Side-chain swaps in a nanobody designed against an archaeal thioredoxin family protein

Target, an archaeal thioredoxin family protein: MISKPTIHVLLKEEEKTCAKCCKTRNVIERLFTSIPEFQDKIEISYEDVYSEETIKQYGDLIPPVIIIEDRILTEGHVPIMKKLAIDLYNLIES

Starting nanobody, numbered sequentially along the chain: EVQLVESGGGLVQAGGSLRLSCVASGINLEDSIRAWYRQPPGNERDWVATIISELPYYADSVKGRFTVSRDNAKNTLYLQMNSLEPEDTATYYCWDDDYQIWGQGTLVTVSS

Predicted structure:
């Protein structure tokens, strides 16, 4: 049985103090709304980049961060909509 | 001022083809995320296809039969529907993600 892949989105807990974090959430929400297949086949985990648990698991990263499985897809930058869509589509077709 | 207007719907026999158009005004098609949805009689609105830039994405039920495309010069999104089945009967809607707006819809009826 193959479970849905998870993407981990590491943001500041107080997102309003992080413009790039707000923009990143917006990009992800727009993609998942615009391509509903992503909602059906991909789990999203929003996590505080500065939480003790996150730092223990991933280390000190510069938000926003997108992680697929154990690979950092982006760090410190708002993802480009078209590129993220390609990466997510490849994830569900693999 | 911002509008999406669908057209091209009608009655067609099973196995036939139709092309739907969605003309946009007050917004630029060229970098937008645009989609087609459909609402069968008495049912919820279902996703059909999305285009991001030049890259199309399709629901499983229409893959291989429907093609979404765009003409930026005419600010128009197209949906080419081939091998139509009675289950494709629905009102088809155009959607723009940037403005979060729907068109009025165009009815497609596929007779058996």

All structures and binding changes come from computational prediction, not from the laboratory.

Mutant 1. P56T/Y57F alters the binder's CDR2, where P56 makes no lasting contact and Y57 lies against target I35, A85 and Y89. The pair raises predicted affinity, and this mutant becomes the parent sequence. T56 remains uninvolved, while F57 meets target I35, F38 and Y89. The salt bridge to target K82 passes from binder E54 to D31. Shedding the hydroxyl may suit this hydrophobic patch, although the swaps are not tested separately.

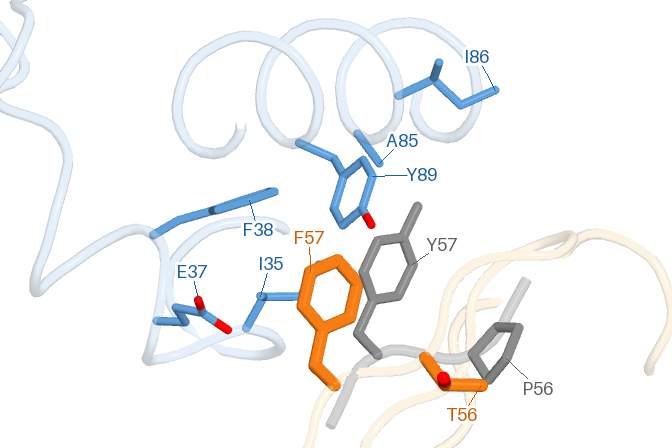
Y57F and P56T with target I35, F38, A85 and Y89; old side chains are gray, new ones orange and target residues blue. Dashes in these pictures mark polar contacts in a single prediction; the text follows the consensus of the predictions, so the two can differ.

Mutant 2. I52L/D97E/D98P changes I52 in CDR2, which contacts target M81 and A85, and two CDR3 aspartates that pair with target R30; D97 also hydrogen-bonds to target S34. Predicted recognition improves over the parent sequence, and all three swaps carry forward. L52 only grazes the target and P98 stays clear, but E97 both rests against R30 and keeps the salt bridge. Binder W95 gains contact with target S34. One longer acid plausibly serves this arginine better than two short ones.

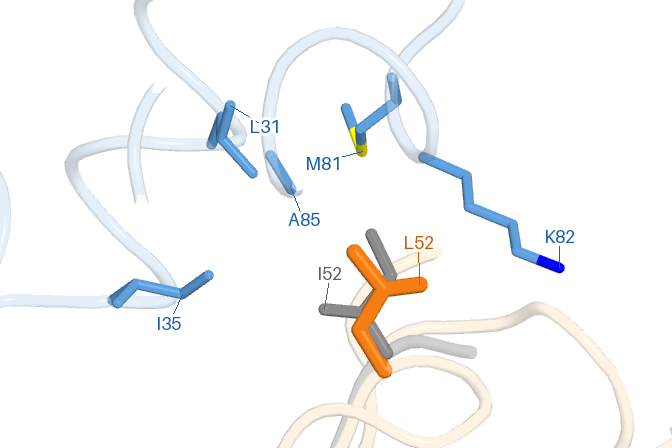
I52L with target L31, I35, M81, K82 and A85.

Mutant 3. L52M/F57T replaces a leucine that brushes target L31, M81, K82 and A85, and the ring lying against target I35, F38 and Y89. With these swaps, predicted affinity falls, so the parent sequence stands. M52 makes firmer contacts, and T57 keeps I35 and hydrogen-bonds to target E37, but it reaches neither aromatic residue. A small polar side chain probably covers this patch poorly.

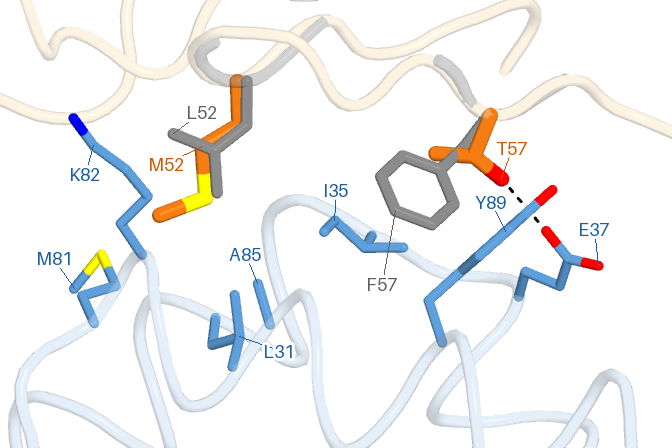
F57T and L52M with target I35, E37, M81, K82, A85 and Y89.

Mutant 4. D31G/E97D involves two salt bridges, from CDR1 D31 to target K82 and from E97 to target R30. The mutant's computed affinity is far lower than that of the parent sequence, and it is dropped. G31 loses its bridge, while D97 keeps the charge pair but no longer lies along R30. Either loss could be responsible, as could the backbone flexibility that glycine adds.

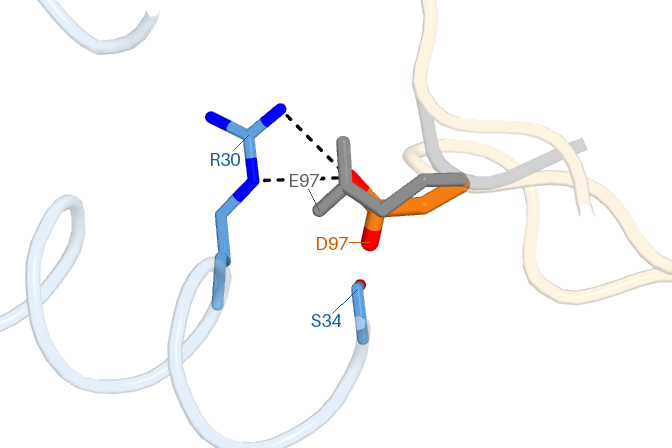
E97D with target R30 and S34.

Mutant 5. I33D/T50S/L52M alters I33 in CDR1, which contacts target S34 and M81, T50 in CDR2, which hydrogen-bonds to the S34 backbone, and the loosely engaged L52. Modeling suggests that the binder loses much of its affinity, and the swaps are discarded. No reliable complex emerges, so new contacts cannot be read. Burying an aspartate beside the target's methionine is one likely cost.

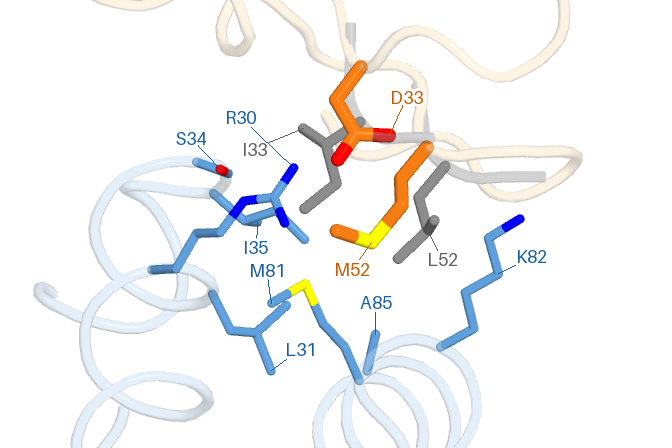
L52M and I33D with target L31, S34, I35, M81 and A85.

Mutant 6. P98E/Y99N changes two CDR3 residues that have no persistent contact with the target. The pair leaves predicted affinity about the same, and the parent sequence is kept. Neither new side chain engages the target, though framework W47 picks up target E37. This stretch of the loop seems to lie outside the interface.

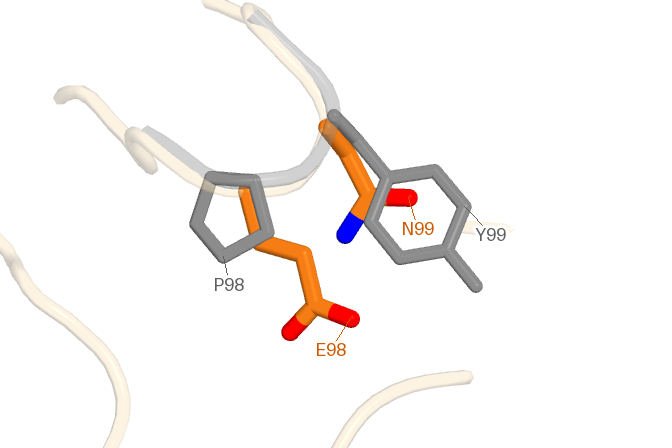
P98E and Y99N, with no target residue near enough to draw.

Mutant 7. N28I/L55S/P98R combines swaps at two noncontacting positions, in CDR1 and CDR3, with replacement of CDR2 L55, which lies against target A85, I86 and Y89. Recognition is predicted to improve, making this the new parent sequence. I28 and R98 stay off the target, and S55 only skims target K82 and I86. Binder D31 loses its bridge to K82, while framework Y37 and W47 gain contacts along target I35, P36 and E37. The swapped residues' own contacts do not explain the gain.

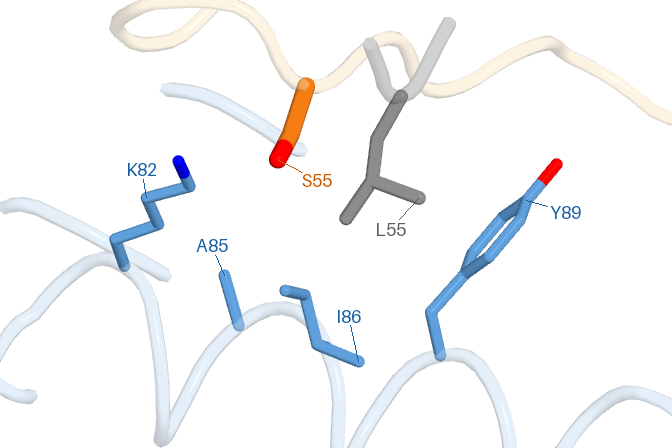
L55S with target K82, A85, I86 and Y89.

Mutant 8. I33W/Y58F enlarges I33, now touching only target S34, and removes the hydroxyl from CDR2 Y58, whose backbone hydrogen-bonds to target Y89. Predicted affinity falls steeply, and neither swap is kept. F58 preserves the backbone bond, and W33 reaches target L31, S34, I35 and M81, but binder L52 loses M81. Despite its wider reach, the indole may crowd a space better fitted to isoleucine.

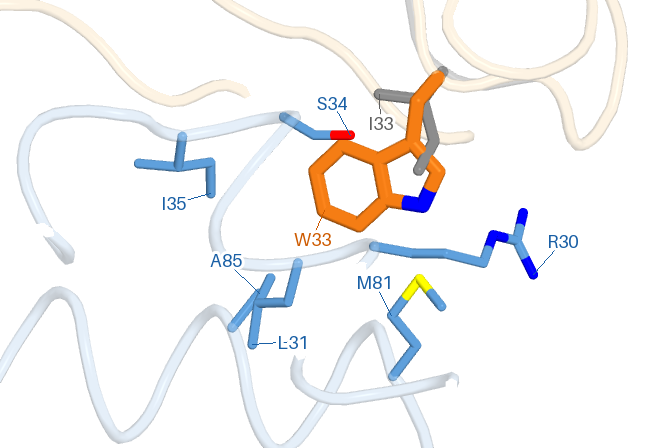
I33W with target L31, S34, I35 and M81.

Mutant 9. T50I/T56R/Y58F falls entirely within CDR2. T50 hydrogen-bonds to the backbone of target S34 and touches target I35, T56 has no regular partner, and Y58 bonds through its backbone to target Y89. Affinity appears far lower in the prediction, so the parent sequence remains. The model cannot place this binder with confidence. Isoleucine lacks the hydroxyl needed for the S34 bond, a plausible cause, though Y58F also recurs from mutant 8.

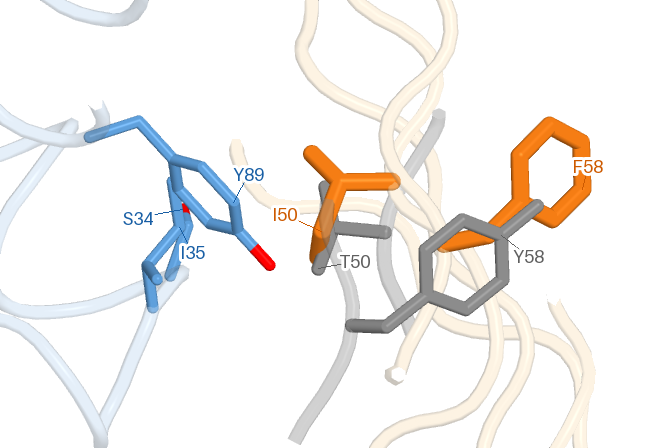
T50I and Y58F with target S34, I35 and Y89.

Mutant 10. T50V/S55N/Y58R revisits T50 and Y58, with their bonds to target S34 and Y89, and adds S55, which lightly touches target K82 and I86. Modeling indicates a large loss of affinity, and the mutant is set aside. Its placement on the target is uncertain. Valine matches threonine's shape but cannot hydrogen-bond through its side chain, which again implicates the hydroxyl without isolating it.

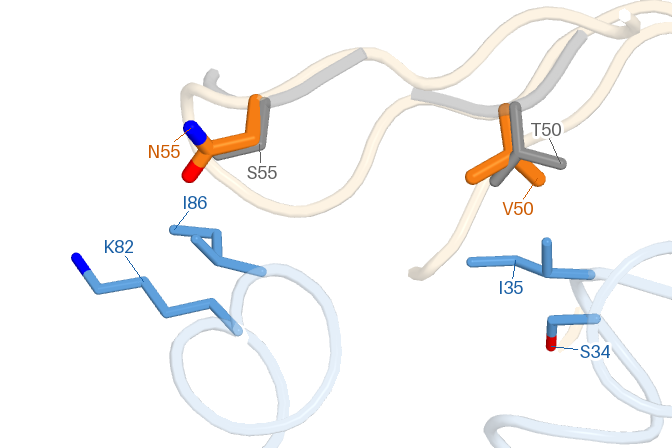
T50V and S55N with target S34, I35, K82 and I86.

Mutant 11. T50I/T56I/E97K alters T50 beside target S34 and I35, the noncontacting T56, and E97, the partner of target R30. The combination sharply lowers predicted affinity and is not adopted. No dependable binding geometry is found. Besides forfeiting the T50 hydrogen bond, it would bring a positive charge up to the arginine, probably turning attraction into repulsion.

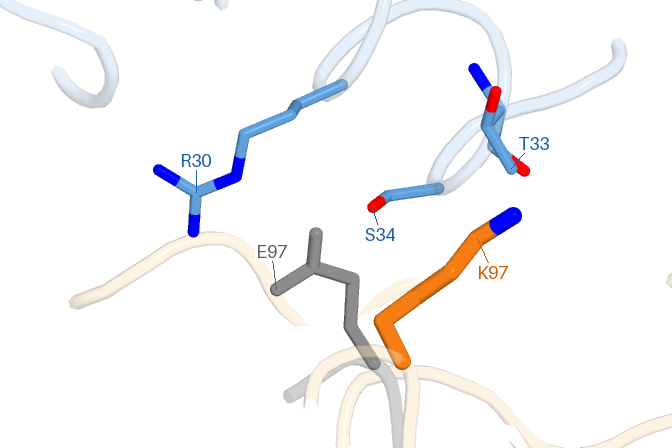
E97K with target R30, T33 and S34, the mutant laid onto the parent's pose.

Mutant 12. S55I/Y58M/E97T replaces S55, at the edge of target K82 and I86, Y58, bonded to target Y89, and E97, paired with target R30. Predicted recognition is poorer than in the parent sequence, which is retained. The binder shifts position: I55 meets Y89, M58 disengages, and T97 hydrogen-bonds to target R30 and S34 while touching M81. These gains apparently fail to offset the lost salt bridge and lost framework contacts with target I35 and P36.

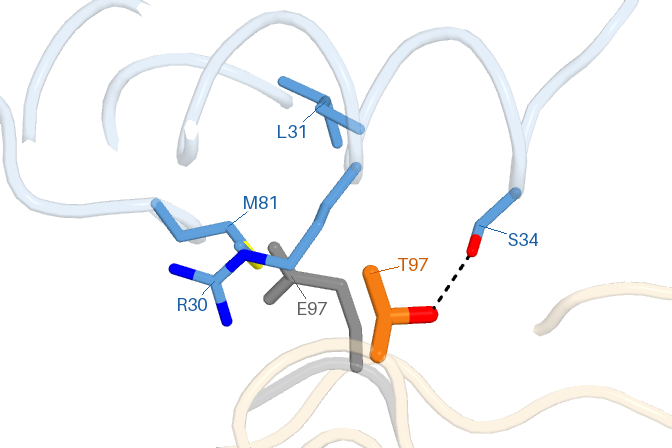
E97T with target R30, L31, S34 and M81, the parent binder laid onto the mutant's pose.

Mutant 13. S55T/F57L/E97P changes the lightly engaged S55, the F57 ring, now against target I35, A85, I86 and Y89, and E97 opposite target R30. With these swaps, computed affinity drops greatly, and the parent sequence stays. The model settles on no trustworthy arrangement. Leucine offers less flat surface than phenylalanine, and proline removes the charge while constraining CDR3, so both may contribute.

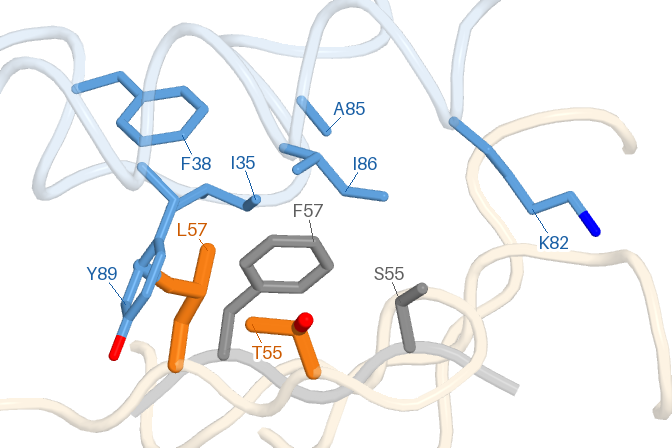
F57L and S55T with target I35, F38, A85, I86 and Y89.

Mutant 14. D31G/S55L/R98P alters D31 and R98, neither in sustained contact, and S55, which grazes target K82 and I86. Predicted affinity seems about equal to that of the parent sequence, and the swaps are not carried forward. G31 and P98 remain uninvolved. L55 rests on target I86, while binder F57 trades target A85 and I86 for F38, so the changes may cancel. Glycine at binder position 31 is tolerated here, making E97D the stronger suspect in mutant 4, although that parent still had the D31 bridge.

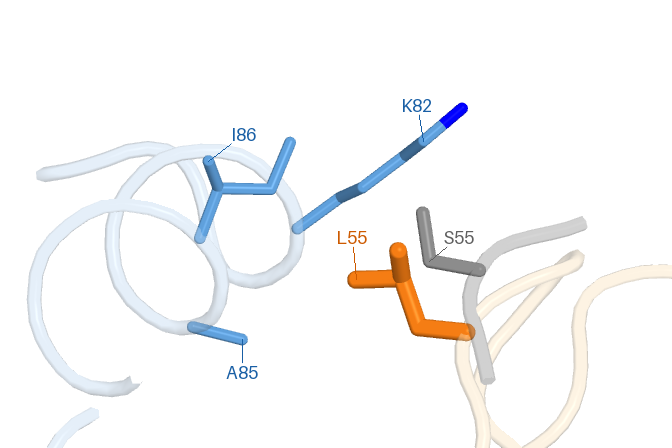
S55L with target K82, A85 and I86.

Mutant 15. S53D/S55L replaces two CDR2 serines that both skim target K82, with S55 also near target I86. Modeling suggests that the binder loses affinity, leaving the parent sequence in place. D53 forms a salt bridge with K82, and L55 contacts target A85 and I86. However, binder Y37, W47 and L52 lose target P36, I35 and M81, respectively, and binder K63 approaches the like-charged target K41. The new bridge may come at the expense of fit elsewhere.

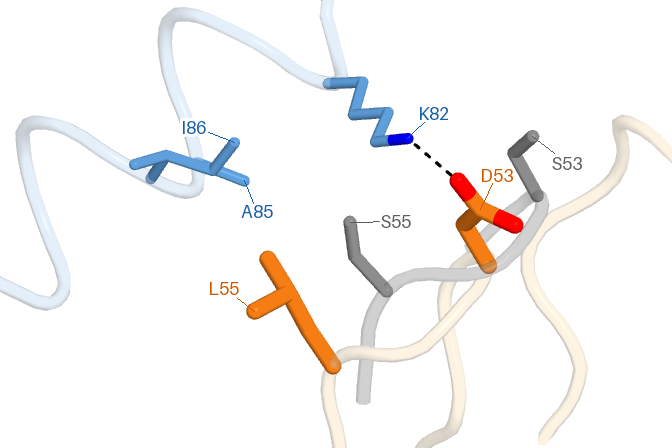
S55L and S53D with target K82, A85 and I86.

Mutant 16. S55E/F57I/E97Q changes S55 near target K82 and I86, F57 on the hydrophobic patch around target I35 and Y89, and E97 at target R30. The swaps lower predicted affinity greatly and are discarded. The modeled complex is too uncertain to assign contacts. Glutamine keeps glutamate's length without its charge, and isoleucine lacks the ring, so two main contacts are probably weakened together.

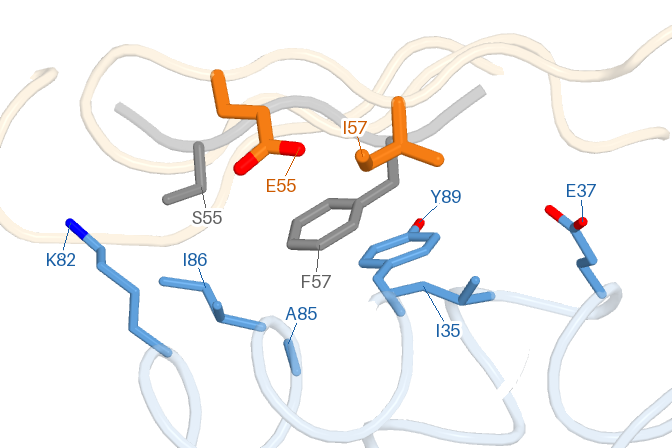
F57I and S55E with target I35, K82, A85, I86 and Y89.

Mutant 17. E54D/S55L shortens CDR2 E54, which currently has no stable partner, and replaces S55, in slight contact with target K82 and I86. Predicted recognition improves over the parent sequence, and both swaps are kept. D54 forms a salt bridge with K82, L55 lies against K82 and I86, and framework K63 pairs with target E37. Because S55L accompanies no gain in mutants 14 and 15, the shorter acid probably matters, perhaps together with the leucine.

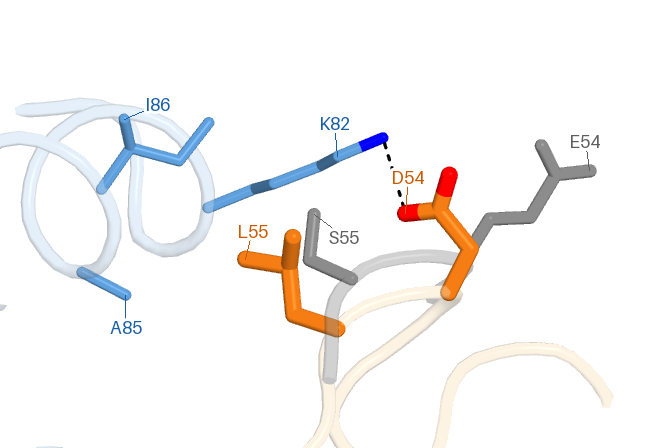
S55L and E54D with target K82, A85 and I86.

Mutant 17 is the best design overall, with a confidently modeled interface and far better predicted binding than the start. It carries N28I/I52L/E54D/P56T/Y57F/D97E/D98R, with L55 restored.

Final nanobody: EVQLVESGGGLVQAGGSLRLSCVASGIILEDSIRAWYRQPPGNERDWVATILSDLTFYADSVKGRFTVSRDNAKNTLYLQMNSLEPEDTATYYCWDERYQIWGQGTLVTVSS

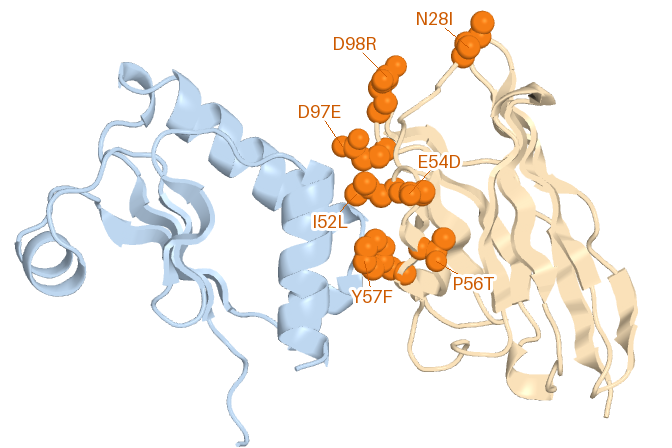
The final complex, with the target pale blue, the binder pale orange and side chains that differ from the start as orange spheres.

The predictions favor a binder that covers the target's mostly helical face with a hydrophobic center and well-placed acids at its edges, although no swap is tested alone. The main preferences are phenylalanine at binder position 57, against target I35, F38 and Y89; threonine at 50, bonded to the backbone of target S34; and glutamate at 97, paired with target R30. Medium-sized aliphatic side chains at binder positions 33, 52 and 55 suit target S34, M81, K82 and I86, though serine also serves at 55. Binder W47 covers target I35 to E37, and W95 adjoins target S34. An aspartate reaching target K82 fares better from binder position 54 than from 53, while position 98 accepts varied residues.

The predictions argue against charge or great bulk at binder position 33, a nonaromatic residue at 57, and shortening, neutralizing or reversing the acid at 97. Every mutant replacing binder T50 (even with serine) or Y58 also fares worse. Added contacts or salt bridges do not reliably raise predicted affinity, particularly when they disturb existing ones.